The target is 3-hexulose-6-phosphate synthase from Bacillales: MILQLALDRLERDQCFDLLEQTNRQIDWIEVGTGVIKEYGMAIVREIRQKYPHHRIVADMKTCDAGEHEAKQAFEAGADVVTVMAFAADATITAMLDVAKQYEKEVMVDLLQVTDHRRVSELKQLGVTLVSLHIGKDMQQEAGLTVSAFDLVKNAGLTVSVAGGINASTLPAVVTQAPDIVIVGSAITGADSPVEESRKLKGMLT

The starting design is a 68-residue minibinder: MSRRARRERDLAEADARFPRRVRRHYRMIKRYYRKQGESEAAFEEAFAEYYAYQKRRHRAERRRIRAR

The site centres on the target's helical stretch from Pro171 to Gln176 and the following loop, which holds Ala177 and Asp179. Around it lie Gln139 to Ala142, Lys153, Asn154 and both ends of the target chain, Met1 and Gly202 to Thr205. The binder meets this surface with two helices, using positions from 21 to 36 on the first and 49 to 57 on the second. All structures and changes in binding here are computed predictions, unconfirmed by experiment.

Each design is compared with the working design, the best so far. What happens with Q54M, on the binder's second helix?

Result: The design is predicted to bind worse. Gln54 only grazes the target's Met1 and Ala177, and methionine finds no lasting contact. Elsewhere, binder Tyr50 gains contact with target Met1, while binder His25 loses target Val174. The start remains the working design.

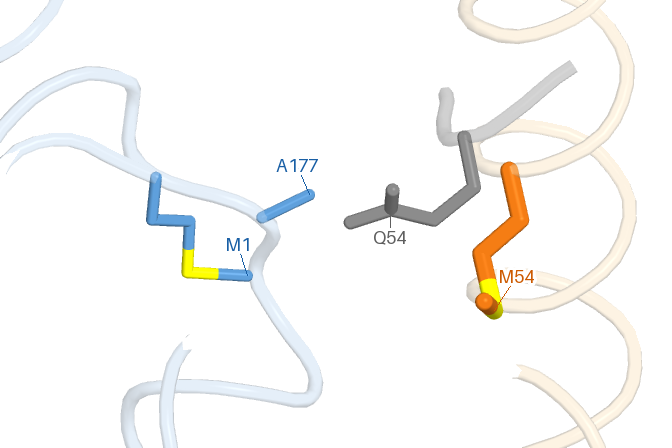
Q54M beside target Met1 and Ala177, with the old side chain gray, the new one orange and target residues blue. Dashes in these pictures mark polar contacts in a single prediction; the text goes by what most predictions agree on, which may be fewer bonds.

What does Y50E do, putting a negative charge on the same helix?

Result: Predicted binding is worse. Tyr50 rests against the target's Val174 and Thr175, whereas the glutamate design sits differently, with Glu50 just brushing target Arg55. A carboxylate is costly to shield from water and probably suits this largely nonpolar patch poorly.

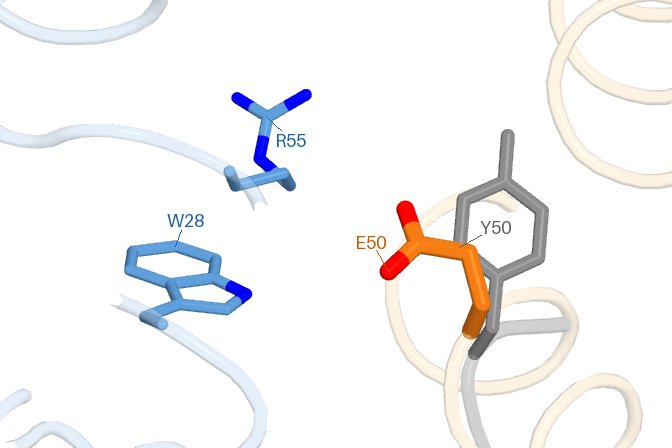
Y50E near target Trp28 and Arg55, with the old binder laid onto the new pose.

How does the uncharged counterpart, Y50Q, fare?

Result: It too is predicted to bind worse. No reliable placement emerges once the ring against target Val174 and Thr175 is gone, suggesting that charge was not glutamate's only difficulty.

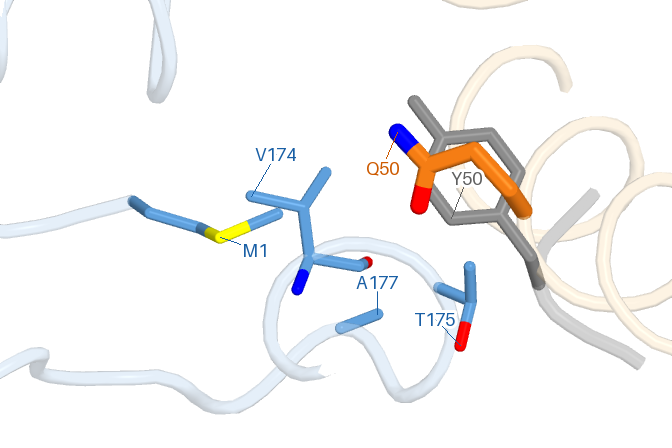
Y50Q with target Met1, Val174, Thr175 and Ala177.

On the first helix, what follows from M28A?

Result: This design is predicted to bind far worse. Met28 nestles among the target's Pro171, Val174 and Met203, and with alanine the binder has no dependable pose. A lone methyl group is probably too short to fill that hydrophobic patch.

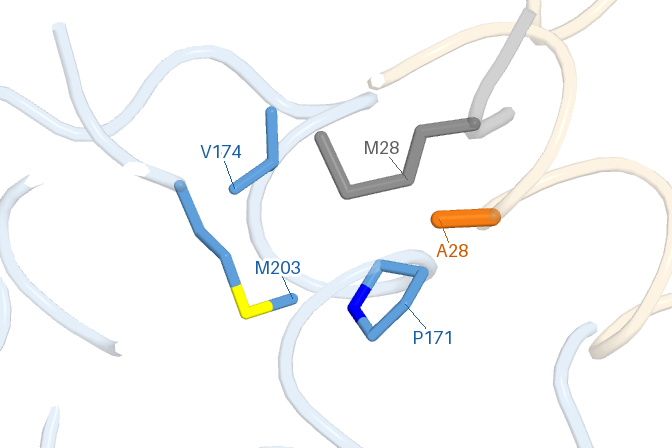
M28A with target Pro171, Val174 and Met203.

What if an aliphatic side chain takes position 50, through Y50L?

Result: The prediction is for worse binding. Leucine keeps target Val174 and Thr175 and adds Ala177, while binder Ala46 reaches Thr175. However, the binder's Tyr32 and Gln36 lose hydrogen bonds to the target backbone at Gln139 and Gln140, and its Arg57 loses a salt bridge to Asp179. Those losses may outweigh the added packing.

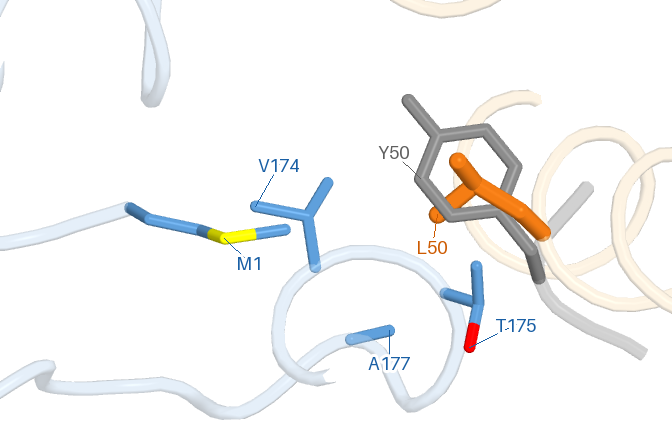
Y50L with target Met1, Val174, Thr175 and Ala177.

How does the first helix respond to Y33S?

Result: Binding is predicted to be far worse. Tyr33 lies against target Ala142, and the serine design cannot be placed with confidence. The broad ring probably covers a surface that a small polar group cannot.

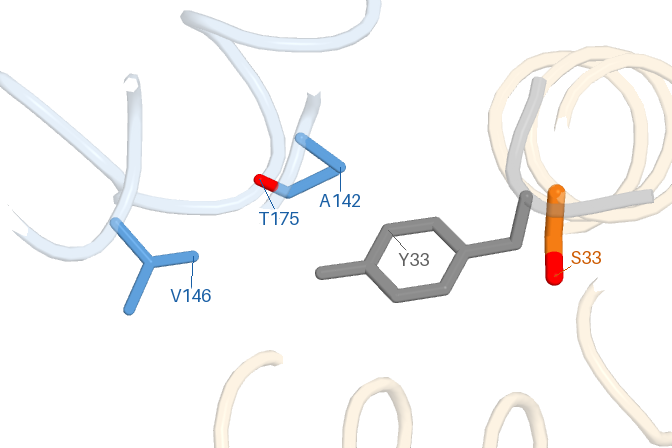
Y33S with target Ala142, Val146 and Thr175.

What about R21V, earlier on that helix?

Result: The design is predicted to bind better and becomes the working design. Both arginine and valine lean on the target's terminal Thr205, so the contacts do not explain the gain. A compact side chain may give up less freedom in making the same contact.

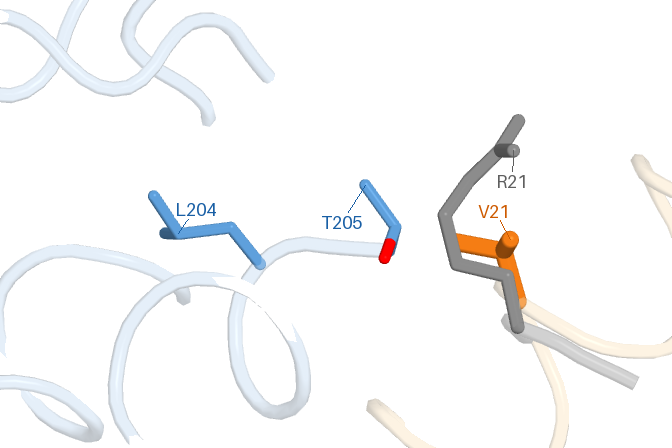
R21V with target Leu204 and Thr205.

With Val21 in place, what do Y50L and R57Y do together?

Result: The pair is predicted to bind far worse. Tyr50 now rests on target Ala177, which leucine keeps while adding Val174. Arg57 forms a salt bridge with target Asp179 and hydrogen bonds to the backbone of Ala177 and Pro178, whereas Tyr57 holds no steady contact. The binder's Tyr32 and Gln36 also lose hydrogen bonds. Removing the charge plausibly hurts, but the blame cannot be divided between the replacements.

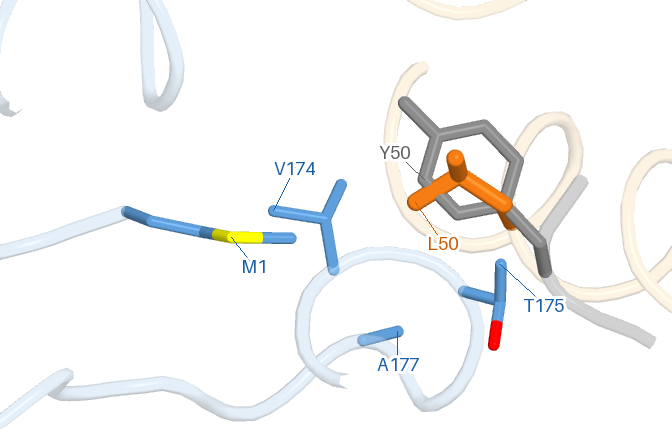
Y50L with target Met1, Val174, Thr175 and Ala177.

What does Q54M do in the current working design?

Result: This time it is predicted to bind better, and it is carried forward. Gln54 scarcely reaches target Met1, while Met54 settles against the methyl group of target Ala177. Only Val21 distinguishes this from the earlier Q54M design, so a replacement's predicted value can depend on the rest of the binder.

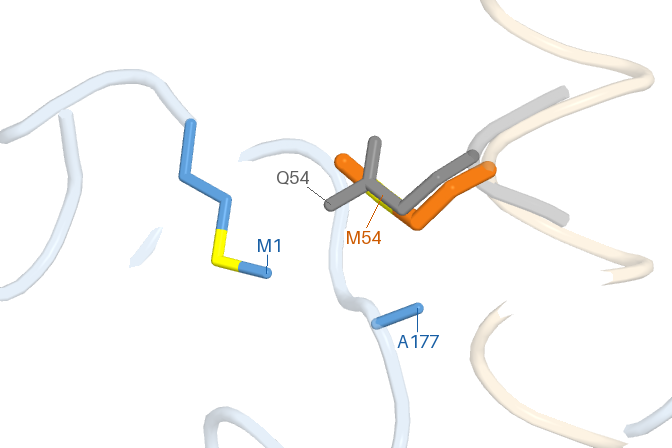
Q54M with target Met1 and Ala177.

What comes of pairing Y53M with R57K on the second helix?

Result: Predicted binding is better, and both replacements join the working design. Tyr53 touches target Ala177, whereas flexible Met53 lies along Gln176 as well. Lys57 preserves the salt bridge to Asp179 and the hydrogen bond to Ala177, and leans on that alanine, though the bond to Pro178 goes. Binder Tyr50 shifts from Ala177 to Val174, and binder Tyr32 loses its hydrogen bond to Ala142. This design alone cannot credit either replacement.

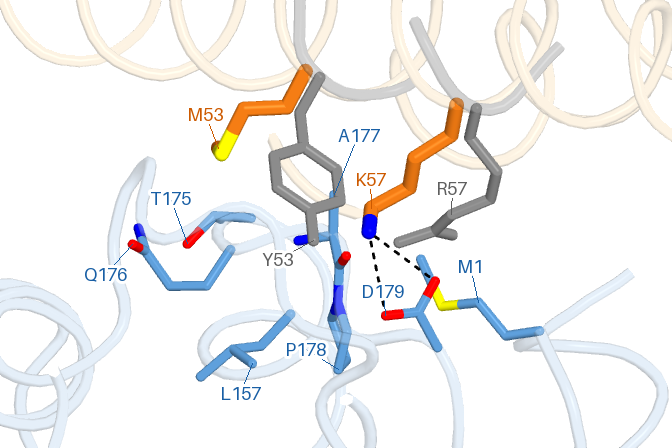
Y53M and R57K with target Gln176, Ala177, Pro178 and Asp179.

Suppose each helix takes a replacement, I29L and M53H: what then?

Result: The design is predicted to bind worse. Leu29 keeps isoleucine's contact with target Thr175 and adds Pro171, but His53 only skims the surface where methionine packed. Binder His25 also loses target Met1. Looser packing at 53 is a possible cause, though it is not isolated.

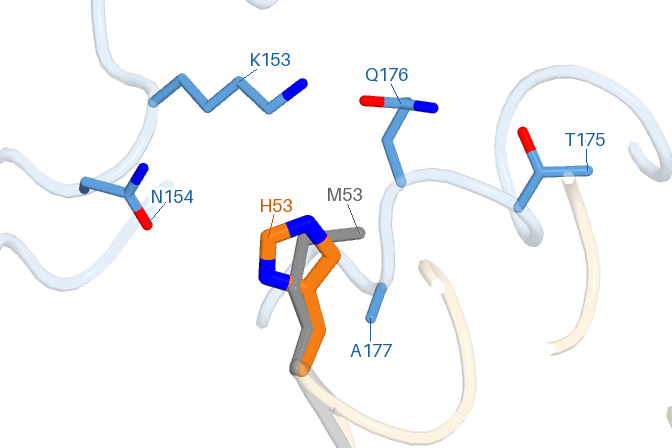
M53H with target Lys153, Asn154, Thr175, Gln176 and Ala177.

What does a large aromatic group do at position 21, as in V21W?

Result: Worse binding is predicted. Tryptophan retains valine's contact with target Thr205, reaches Met1 and hydrogen-bonds to the backbone of Leu204. These added contacts leave the decline unexplained, and Val21 stays.

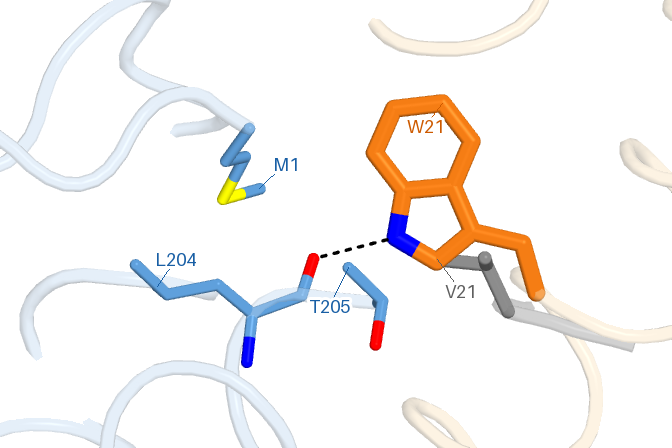
V21W with target Met1, Leu204 and Thr205.

What if M53Y restores the tyrosine while Lys57 remains?

Result: It is predicted to bind worse. Tyrosine keeps target Ala177 but gives up Gln176, although binder Tyr50 regains Ala177 and Lys57 bonds to the backbone of target Pro178. This isolates a preference for methionine over tyrosine, perhaps because a flexible chain follows the surface more closely.

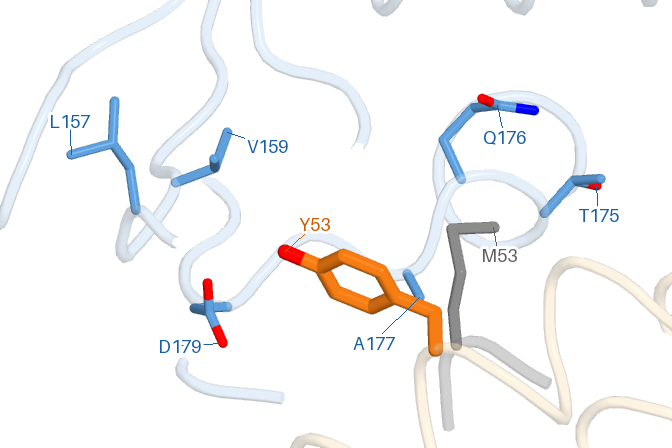
M53Y with target Thr175, Gln176, Ala177 and Asp179.

How does M28F, exchanging one hydrophobic side chain for another, compare?

Result: The prediction is for far worse binding. Phenylalanine meets the same target residues as methionine, Pro171, Val174 and Met203, so their identity offers no explanation. A flat, rigid ring may fit among them less well.

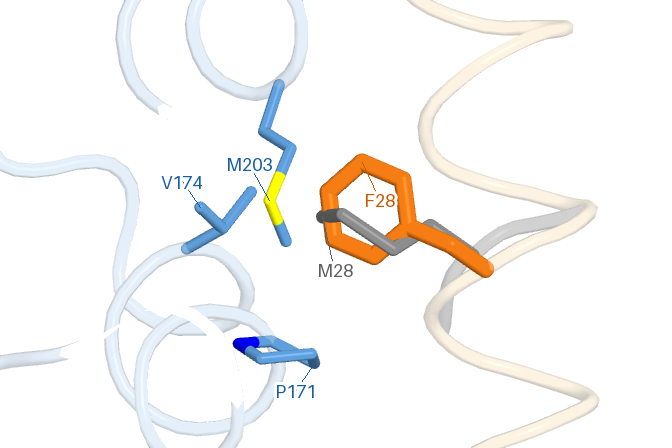
M28F with target Pro171, Val174 and Met203.

And what of M28Y combined with M54Y?

Result: This design is also predicted to bind far worse. Tyr28 keeps target Met203 but loses Pro171 and Val174. Tyr54 still touches target Ala177, while binder Met53 no longer does. The outcome fits a poor tolerance for rings at 28, though either replacement may contribute.

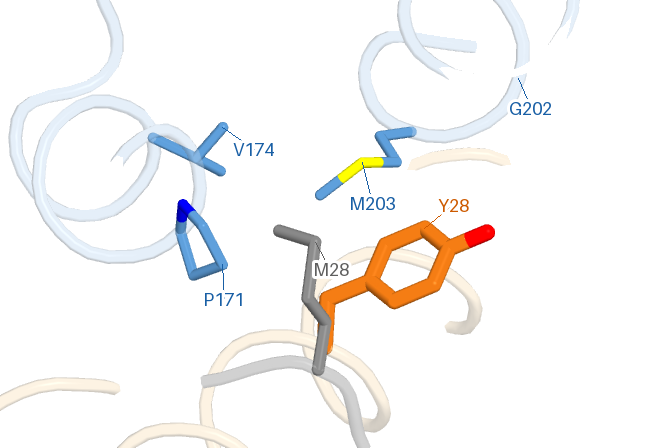
M28Y with target Pro171, Val174, Gly202 and Met203.

What happens when R24L takes a charge off the first helix?

Result: Predicted binding is about the same, and Arg24 stays. Leucine keeps arginine's contact with target Thr205 and adds Met203, but the extra nonpolar contact brings no evident benefit.

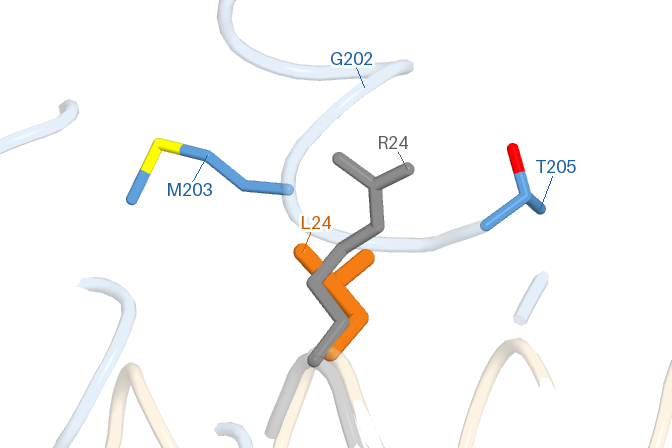
R24L with target Gly202, Met203 and Thr205.

How do Y32W and M53R fare together?

Result: The design is predicted to bind about as well, and neither replacement is kept. Trp32 holds target Pro171 and Ala172 but loses Ala142. Arg53 keeps target Ala177, loses Gln176 and brings its positive charge near Lys153, while binder Tyr50 moves from Val174 to Ala177. The replacements may each be tolerated, or their effects may cancel.

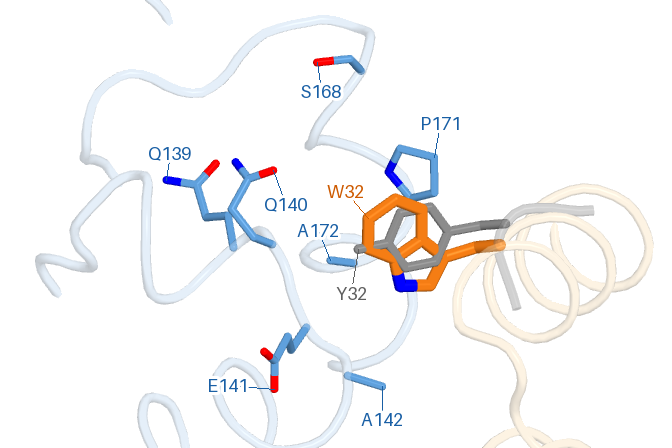
Y32W with target Ala142, Pro171 and Ala172.

What is the effect of two conservative replacements, R24K and Y50F?

Result: Together they are predicted to bind worse. Lys24 stays against target Thr205 and adds hydrogen bonds to the backbone there and at Gly202. Phe50 keeps target Val174 and Thr175 and adds Ala177. The contacts do not account for the decline; tyrosine's hydroxyl may matter, but this pair cannot establish that.

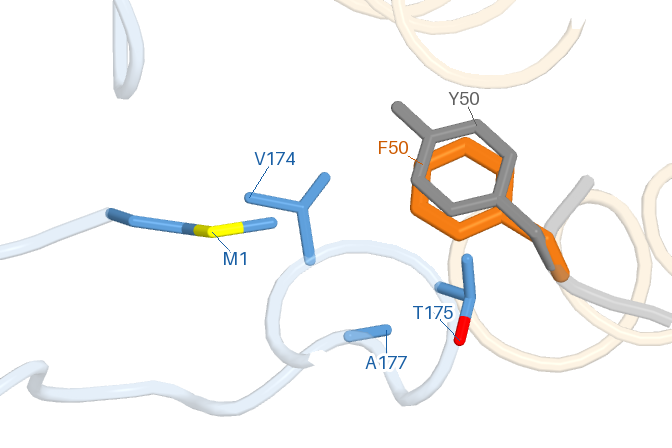
Y50F with target Met1, Val174, Thr175 and Ala177.

The best design overall carries R21V, Y53M, Q54M and R57K, has a confidently modelled interface, and is predicted to bind far better than the start: MSRRARRERDLAEADARFPRVVRRHYRMIKRYYRKQGESEAAFEEAFAEYYAMMKRKHRAERRRIRAR

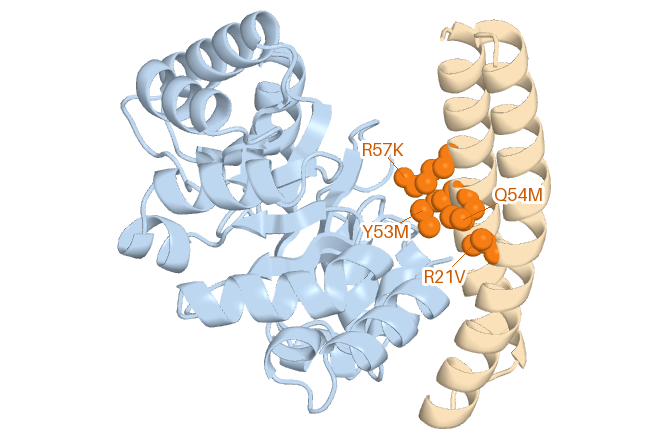
The final complex, with the target pale blue, the binder pale orange and side chains that differ from the start as orange spheres.

What, then, does this target want from a binder? On the first helix, the predictions most strongly favor methionine at 28, against target Pro171, Val174 and Met203, and tyrosine at 33, over target Ala142. They prefer compact valine at 21 to arginine or tryptophan, and accept arginine or leucine at 24. The binder's His25, Ile29 and Tyr32 complete this face.

On the second helix, they favor tyrosine at 50, against target Val174 and Thr175, and methionines at 53 and 54 around target Ala177, with Met54 helping only once Val21 is present. The favored designs keep a positive charge at 57 opposite target Asp179. In the best design, binder Glu49 pairs with target Lys153 and binder Arg56 bonds to target Asn154, though neither position is varied.

The predictions argue against alanine or aromatic rings at 28, serine at 33, and glutamate, glutamine or leucine at 50. They also caution against choosing a side chain merely because it touches more of the target, since several designs that add contacts are predicted to bind worse.